The starting design is a 125-residue nanobody modelled against a type II toxin-antitoxin system HicB family antitoxin from Chloroflexota. All structures and binding outcomes here are computed predictions, not assay results.

Target sequence: MKLYNIRLNLEWDEASQTYSVTSPDVPEMFTFGRNLAEIQRNVQEAVELLLEVLDERGETRPVALQPFESTELMLPVPA

Starting nanobody sequence: DVQLVESGGGLVNPGGSLRLSCAASGRTFSIYIVGWFRQAPGKEREFVVAIHRDGSIIDAVSLEGRFTISRDNAKNTVYLQINSLRPEDTAVYYCASTTRRVPPRGIVERAFDYWGQGTLVTVSS

The two are predicted to dock like this:
């Protein structure tokens, strides 16, 4: 399975009742989500947009956004 | 293709308020998102707030709701209201946009193709 493995920083925002989502591996990305499923979807959409832009411009992908293959996953499970 | 001109910057006292404008021209009905970024001296440019064509607003949590974006489609203008100004808000504020289809829930700075010249906001210390 080919994957991107990026770190996410989550910060709860009481006013919007969502997590703000940033990544040290993709510093230009900002998104948000109410739960882990929304976060994963919104991050995937943002990463896909970034890769589309980089490919159009012939620019190098960040290291964390070069795919790797794994037979193992670490899946975060909500408590 | 799209041109953006910011205005409204200036010198302001701490605790004050300021309204910035971003006037768009060209292919304005093709704009998918308009956002505000800022760059303080010696720092990297950072995202502040954006409004998507579907009306969704995306704002940076670290700004504690002090920044409000609004849109006047008749004038092709987006506004940034900045309240409770602090010295650390001193920066050049940039309006940016794209005609690229973008999702309403996230910001990728590199997807913004059109940038204004910037307007300086100085908060006295």
């Amino acid at each position: 399975m080919k994957l991107y493995n990026i770190r996410l920083n989550l910060e709860w925002d009481e006013a919007s009742q969502t997590y703000s989502v940033t990544s040290p591996d993709v510093p230009e990305m900002f998104t948000f989500g109410r739960n882990l499923a929304e976060i994963q979807r919104n991050v995937q959409e943002a990463v896909e947009l970034l890769l589309e832009v980089l490919d159009e411009r012939g620019e190098t992908r960040p290291v964390a956004l070069q795919p790797f293959e794994s037979t193992e996953l670490m899946l975060p499970v909500p408590a | 293709d799209v041109q953006l001109v910011e205005s409204g910057g200036g010198l302001v006292n701490p605790g004050g308020s300021l309204r910035l404008s971003c006037a768009a021209s060209g292919r304005t009905f093709s704009i998918y998102i308009v956002g505000w970024f800022r760059q303080a001296p010696g720092k990297e440019r950072e995202f502040v707030v954006a409004i998507h064509r579907d009306g969704s607003i995306i704002d940076a949590v670290s700004l504690e709701g002090r920044f409000t974006i609004s849109r006047d489609n008749a004038k092709n203008t987006v506004y940034l209201q900045i309240n409770s100004l602090r010295p650390e808000d001193t920066a050049v504020y940039y309006c940016a946009s794209t005609t690229r289809r973008v999702p309403p829930r996230g910001i990728v700075e590199r997807a913004f193709d059109y940038w204004g010249q910037g307007t300086l906001v100085t908060v006295s210390s």

Residues are numbered sequentially along each chain, not by an antibody scheme. The binder engages the target mostly through CDR3, which lies between a strand and a helix. On the strand side, binder R105, I107 and E109 form backbone hydrogen bonds with target T31, F30 and the nearby loop residue E28. On the helix side, binder R100, V102, V108 and A111 gather around target L49. Binder R100 forms a salt bridge with target E56, binder R110 with target E28 and E59, and binder D113 with target R57. Outside CDR3, binder F47 and I58 meet target F30, while binder V61 rests on target E11, D13 and S20.

Each mutant is made from the best design so far, called the template, and compared with it. The starting design is the first template.

## Mutant 1: positions 58, 105 and 109

The edits are I58W in CDR2, and R105V and E109N in CDR3. In the template, I58 lies against target F30 and F32, R105 contacts target T31, F32 and N42, and E109 pairs its backbone with target E28. Where these edits are made, predicted affinity falls steeply. The mutant has no reliable bound position, so its contacts cannot be read and no single edit can be blamed.

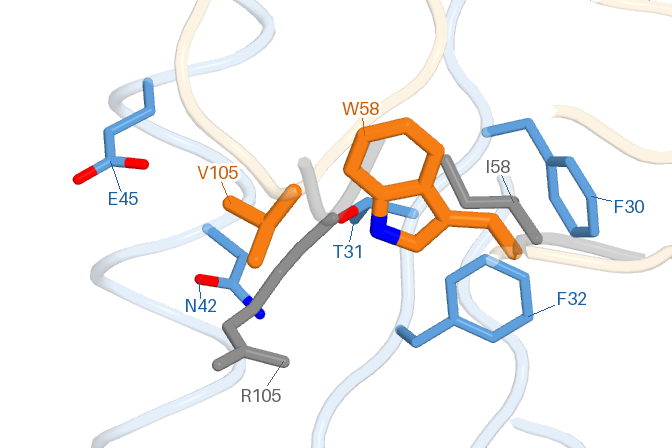
R105V and I58W near target F30, F32 and N42, with old side chains gray, new ones orange and target residues blue. Here and below, any dashes link polar atoms that lie close in one sampled model; the text counts only contacts that most of the models share.

## Mutant 2: positions 102, 105 and 106

V102I, R105N and G106I all fall in CDR3. V102 touches target L49, R105 lies along target F32 and N42, and G106 only grazes target F30 and T31. Relative to the template, predicted binding improves, and all three edits are carried forward.

I102 stays on target L49, which binder R100 now leaves. N105 keeps target T31 and F32 and hydrogen-bonds to N42, while I106 reaches E45 and A46 on the target helix. Filling the space beside the former glycine plausibly helps, though the three edits share the credit.

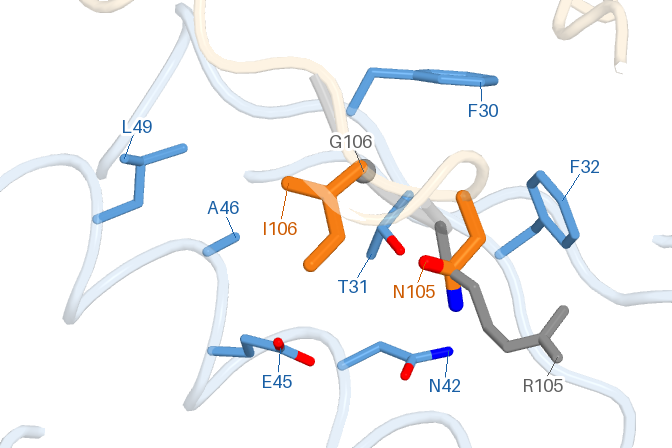
R105N and G106I with target T31, F32, N42, E45 and A46.

## Mutant 3: positions 58, 108 and 111

This mutant combines I58F, V108T and A111L. I58 covers target F30 and F32, V108 nestles among target A46, L49 and L50, and A111 also touches L49. The edits make the nanobody a far poorer predicted binder. No dependable complex emerges. A hydroxyl in a nonpolar site or crowding by the larger side chains could be responsible.

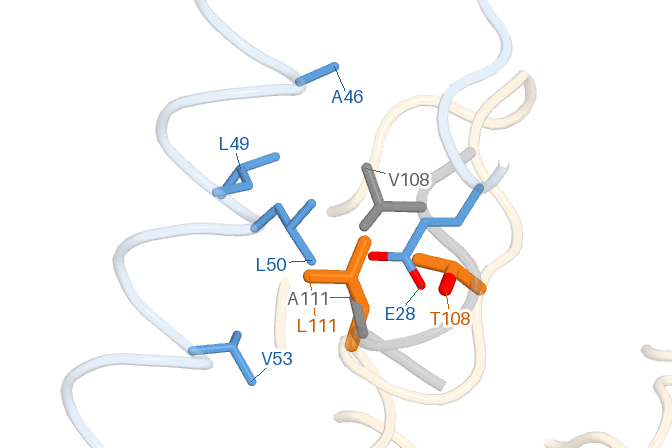
V108T and A111L with target A46, L49 and L50.

## Mutant 4: positions 105, 109 and 110

The edits are N105Q, E109Y and R110Y. N105 contacts target T31, F32 and N42, and E109 binds the backbone of target E28. R110 lies across target L50 and L54 while bridging E28 and E59. So edited, the binder is expected to hold the target much less strongly.

Q105 and Y109 keep their predecessors' hydrogen bonds. Y110 still covers the target leucines but loses both salt bridges and the backbone hydrogen bond to E28, a likely part of the cost.

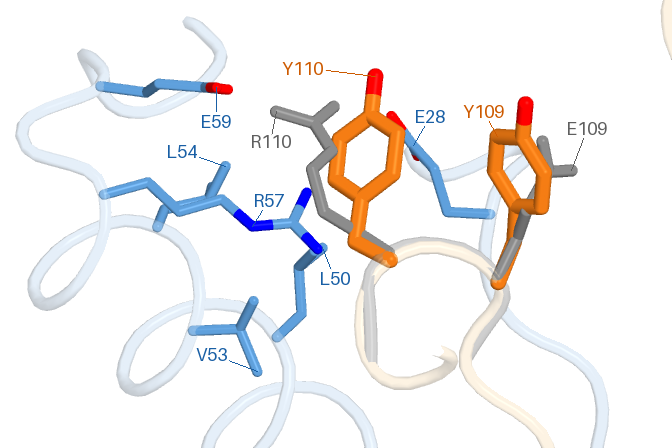
R110Y and E109Y with target E28, L50, L54, R57 and E59.

## Mutant 5: position 106

I106A shortens the side chain that meets target E45 and A46. For this variant, the computed strength of binding shrinks. Alanine still touches A46 but no longer reaches E45. Because the edit stands alone, it suggests that bulk at position 106 is useful and contributes to the gain in mutant 2.

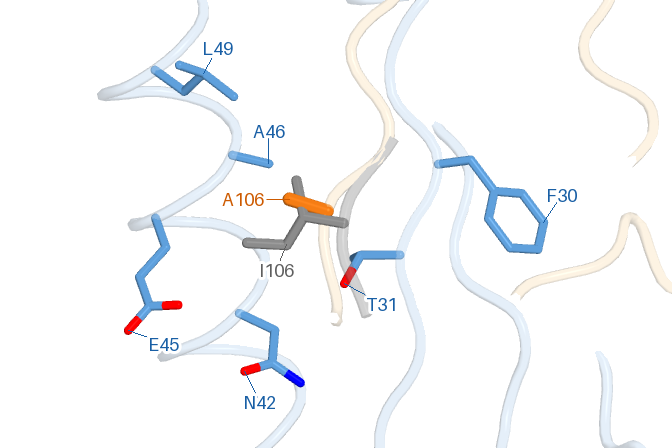
I106A beside target E45 and A46.

## Mutant 6: position 110

R110E reverses the charge of the residue that bridges target E28 and E59. With this edit, modelled affinity drops. Glutamate gains a salt bridge with target R57, but it loses contact with target L54 and sits close to the two acids that arginine attracts. The new ion pair apparently cannot offset the repulsion and lost packing.

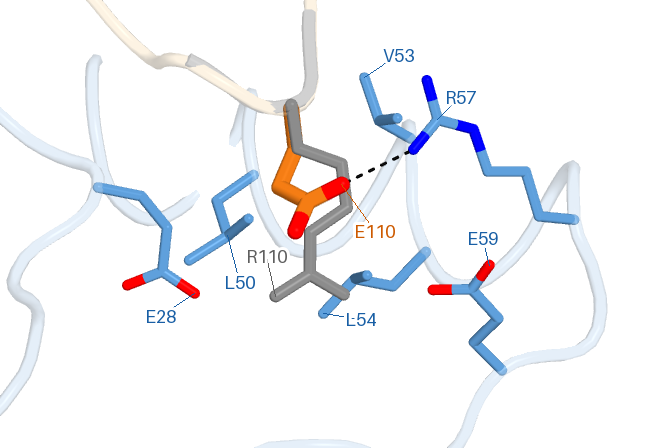
R110E among target E28, L54, R57 and E59.

## Mutant 7: position 110

R110Y, now alone, replaces the arginine that spans target E28, L50, L54 and E59. Against the template, predicted binding deteriorates. The ring settles on target L50, V53 and L54, and the tyrosine hydrogen-bonds to E59, yet neutral contacts seem an inadequate substitute for the salt bridges. The loss is smaller than in mutant 4, implying that N105Q, E109Y or both add harm there.

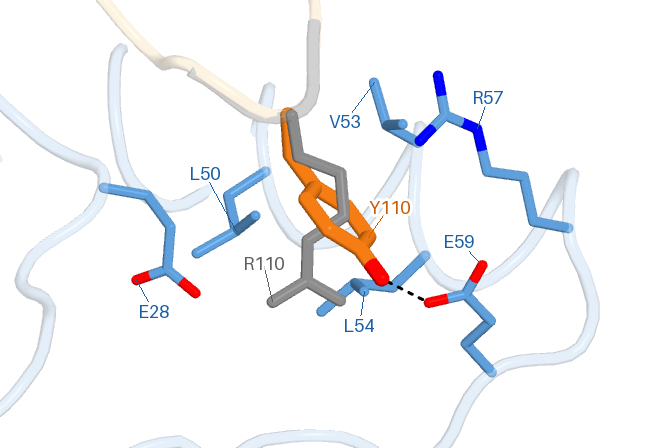
R110Y with target L50, V53, L54 and E59.

## Mutant 8: positions 100, 105 and 108

R100I, N105W and V108S come together. R100 touches target V53 and pairs with E56, N105 hydrogen-bonds to target T31 and N42, and V108 sits on the helix's nonpolar patch. The result is a much poorer binder in the prediction. Its placement is uncertain, so the lost charge, the bulky indole and the small polar serine all remain possible causes.

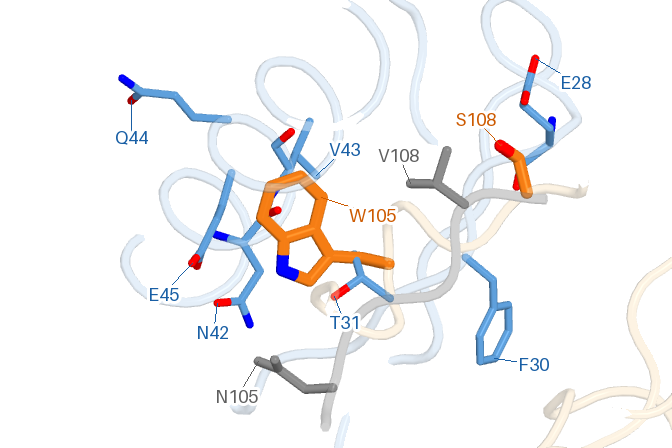
N105W and V108S, superimposed on the template's pose, near target E28, F30, T31, N42 and E45.

## Mutant 9: positions 58, 59 and 100

The edits are I58V and D59E in CDR2, with R100S in CDR3. Binder I58 touches target F30 and F32, binder D59 lies near the like-charged target D13, and R100 pairs with target E56. With these edits, the nanobody is predicted to bind less strongly.

V58 keeps only target F32, the binder's new E59 just brushes target F30, and S100 finds no lasting partner. The missing salt bridge is a reasonable suspect, but its effect is not separated from the CDR2 changes.

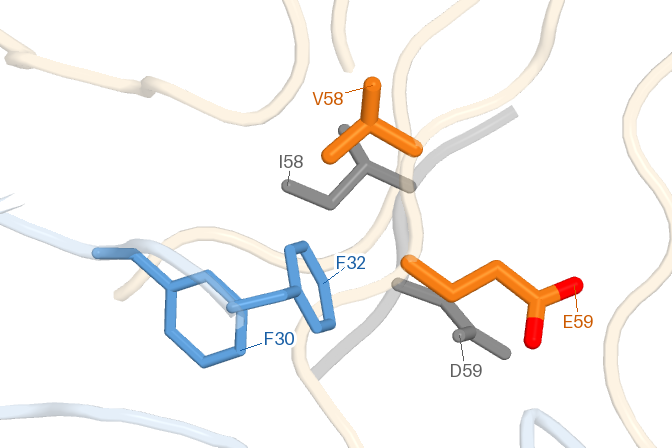
I58V and D59E beside target F30 and F32.

## Mutant 10: positions 102, 107 and 110

I102L, I107V and R110K each preserve a residue's chemical class. I102 touches target L49, I107 pairs with the backbone of target F30, and R110 bridges target E28 and E59. For this variant, the modelled strength of binding shrinks greatly.

L102 and V107 retain those contacts. K110 keeps the salt bridge to target E59 but loses both the bridge and the backbone hydrogen bond to E28. Arginine's broad guanidinium may span two acids better than lysine's compact amine, although the other edits could also matter.

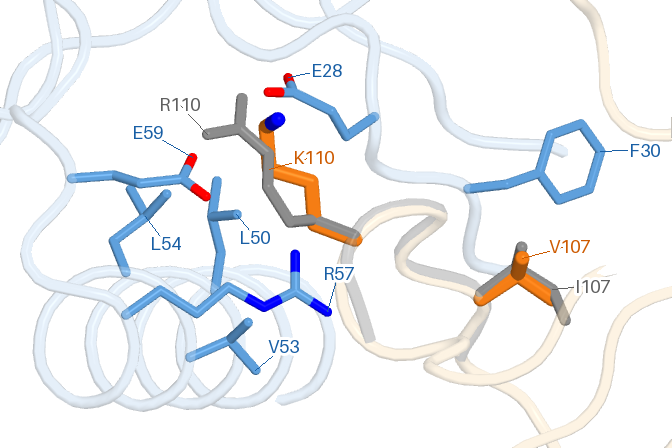
R110K and I107V with target E28, F30, L50 and E59.

## Mutant 11: positions 100, 103 and 110

Here R110K accompanies R100N and P103G. The two arginines supply salt bridges to target E28, E56 and E59, while P103 lightly meets target E45. Where these edits are made, expected affinity falls sharply.

N100 moves to target L49 and gives up E56, and K110 again lacks the bridge to target E28. New backbone hydrogen bonds, from G103 to target E45 and from N105 to target F32, do not compensate. Lost ion pairs and a more flexible loop may both contribute.

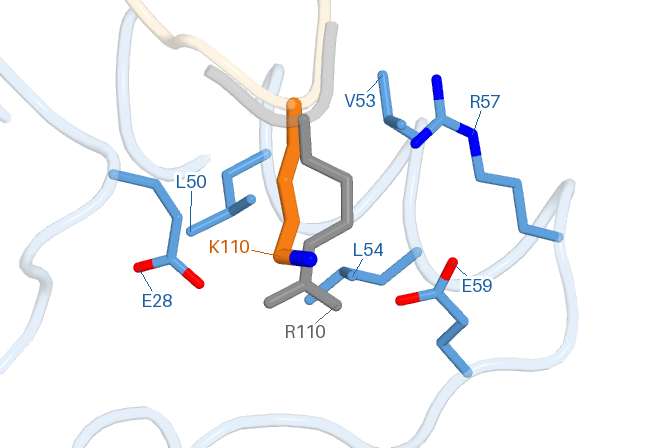
R110K with target E28, L50, L54, R57 and E59.

## Mutant 12: position 110

R110W puts an indole where arginine lies over target L50 and L54, between E28 and E59. Relative to the template, computed binding deteriorates severely. This one edit leaves the binder without a trustworthy docked position. Tryptophan cannot form the salt bridges, and its rigid double ring is probably harder to accommodate than tyrosine.

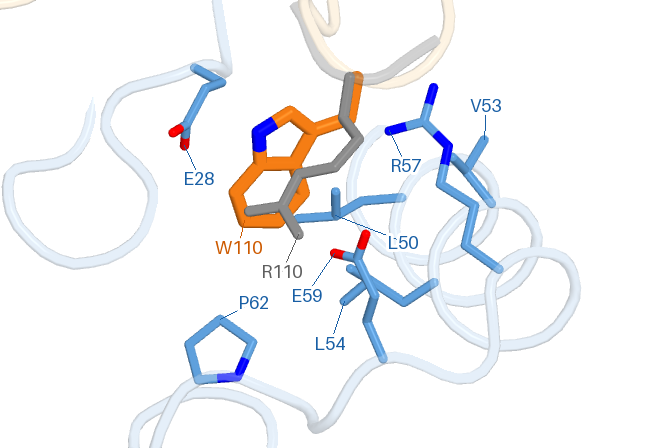
R110W near target E28, L50, L54, E59 and P62.

## Mutant 13: position 108

V108T exchanges a methyl for a hydroxyl on the side chain surrounded by target A46, L49 and L50. The edit makes the nanobody a far poorer predicted binder. T108 touches target E28 and L50, leaving A46 and L49. Since threonine and valine have nearly the same shape, polarity is the likely cause. This edit could also account for much of the loss in mutant 3.

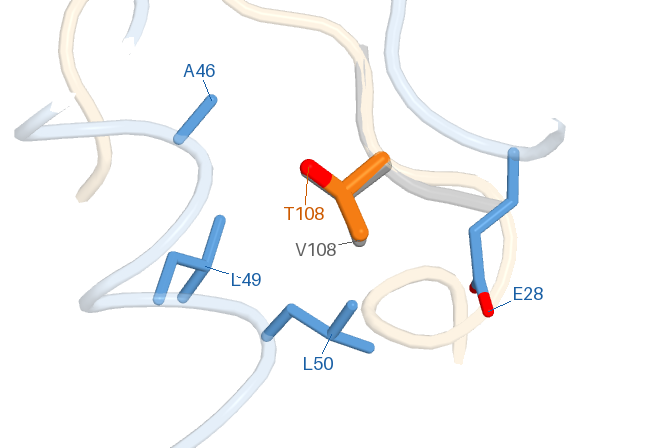
V108T with target E28, A46, L49 and L50.

## Mutant 14: position 100

R100H replaces the arginine that rests on target V53 and pairs with E56, close to the like-charged target R57. So edited, the binder is expected to grip less strongly. Histidine lies against target L49 and V53 but forms no salt bridge. Attraction to E56 appears to outweigh any penalty that arginine pays for being near R57.

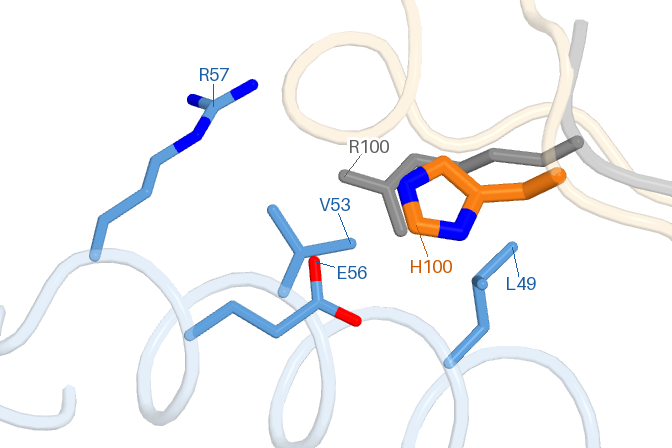
R100H with target L49, V53, E56 and R57.

## Mutant 15: position 106

I106H substitutes a polar ring for the isoleucine on target E45 and A46. For this variant, predicted binding strength stays about the same, and the template keeps I106. Histidine retains both contacts and adds target T31, while binder N105 shifts its packing from target F32 to N42. Taken with I106A, this suggests that reach matters more here than a purely nonpolar surface.

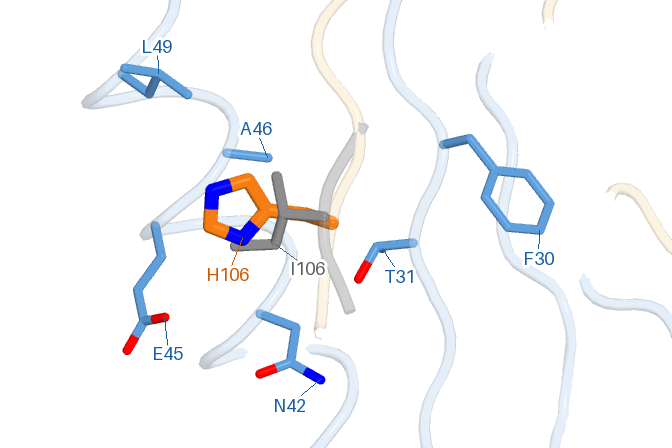
I106H with target T31, N42, E45 and A46.

## Mutant 16: positions 100, 110 and 111

The edits are R100Q, R110I and A111S. R100 pairs with target E56, R110 pairs with target E28 and E59, and A111 touches target L49. With all three in place, computed affinity plunges. No bound arrangement is credible enough to interpret, but the result agrees with the cost of replacing either arginine alone. The serine's share is unknown.

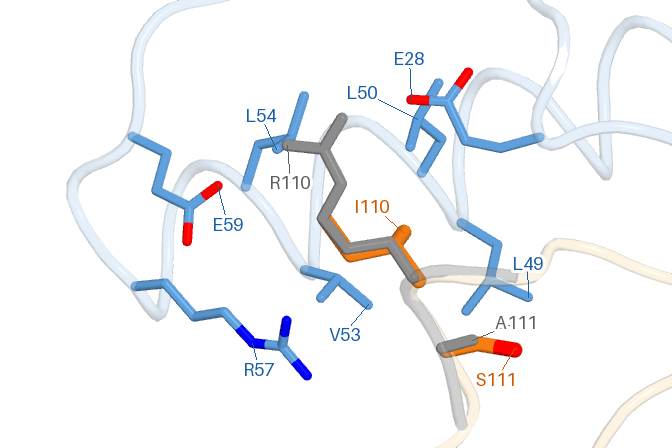
R110I and A111S near target E28, L49, L50 and E59.

## Mutant 17: positions 103, 109 and 110

This mutant carries P103R, E109N and R110Y. P103 skims target E45, E109 binds the backbone of target E28, and R110 bridges target E28 and E59. Compared with the template, predicted binding is much worse.

R103 gains a salt bridge with target E45 and a hydrogen bond to N42, but approaches the positive target R41. N109 keeps the backbone pairing, and Y110 forms no salt bridge. The loss exceeds that of R110Y alone, perhaps through repulsion, the removal of proline's rigidity or the change at 109.

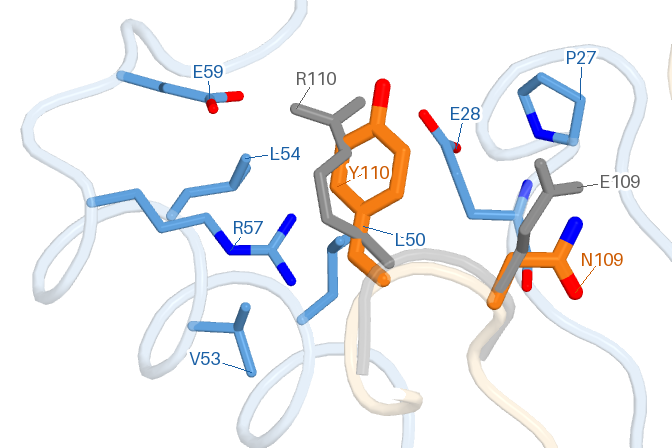
R110Y and E109N with target E28, L50, L54 and R57.

## Mutant 18: position 100

R100L places a nonpolar side chain where arginine contacts target V53 and E56. The edit yields a poorer binder in the model. Leucine makes only glancing contact with target L49 and keeps neither former partner. As with histidine, the likely deficit is a long, charged side chain able to reach E56.

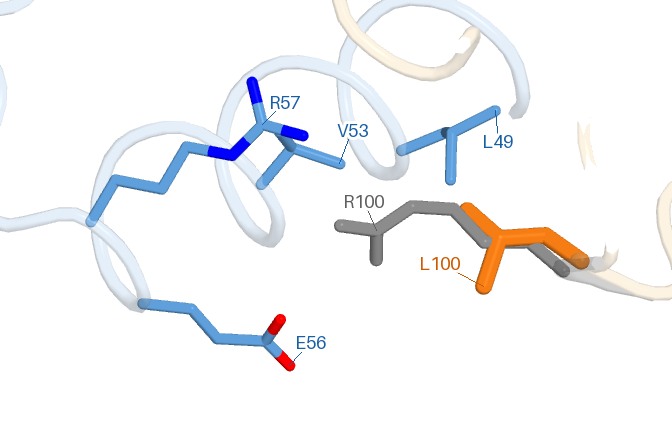
R100L with target L49, V53, E56 and R57.

## Mutant 19: position 58

I58N puts a small amide in place of the CDR2 isoleucine on target F30 and F32. With this edit, the nanobody is predicted to bind more strongly, and the mutant becomes the template.

N58 touches only target F32, while binder I107 now lies against F30. Binder N105 trades its backbone hydrogen bond to target T31 for a backbone-to-backbone bond with F32. The gain may come from CDR3 seating better along the strand. The contacts at 58 alone do not explain it, since valine in mutant 9 also keeps only F32.

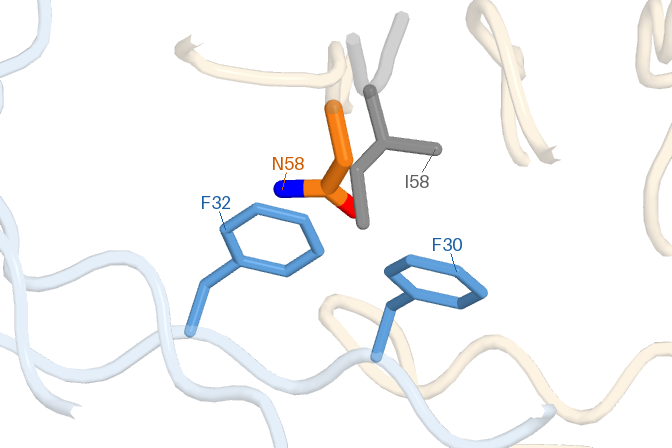
I58N beside target F30 and F32.

## The resulting design

The best design overall is mutant 19, which carries I58N, V102I, R105N and G106I. Its interface is modelled with confidence, and its predicted binding is far better than that of the starting design.

Final sequence: DVQLVESGGGLVNPGGSLRLSCAASGRTFSIYIVGWFRQAPGKEREFVVAIHRDGSINDAVSLEGRFTISRDNAKNTVYLQINSLRPEDTAVYYCASTTRRIPPNIIVERAFDYWGQGTLVTVSS

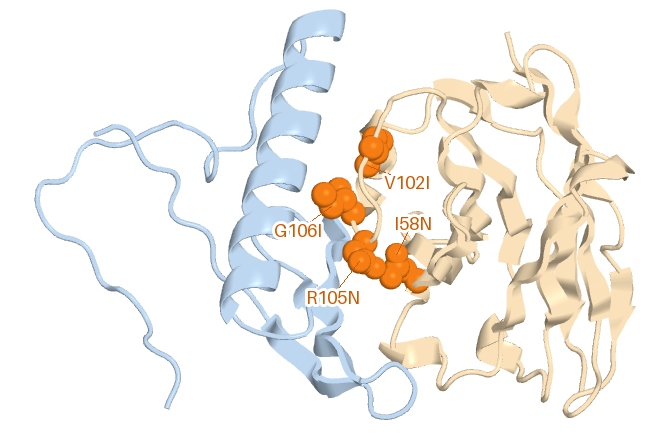
The whole final complex, with the target pale blue, the binder pale orange and the side chains that differ from the start as orange spheres.

The predictions favor a CDR3 that pairs its backbone at 105, 107 and 109 with target F32, F30 and E28 while presenting side chains to the helix. Position 108 needs a nonpolar side chain, here valine, for target A46, L49 and L50, with binder I102 and A111 alongside on L49. Position 106 needs enough reach to meet target E45, which isoleucine and histidine both provide. Arginine is preferred at 110, where it covers target L50 and L54 and bridges E28 and E59, and at 100, where it reaches target E56. Asparagine is favored over isoleucine at 58 and also serves at 105, though its benefit there is not isolated.

The predictions argue against a hydroxyl at 108, a very short side chain at 106, and trading either arginine for extra packing, above all with tryptophan at 110. Lysine at 110 and aromatic residues at 58 deserve caution too, although they appear only in mutants that carry other edits.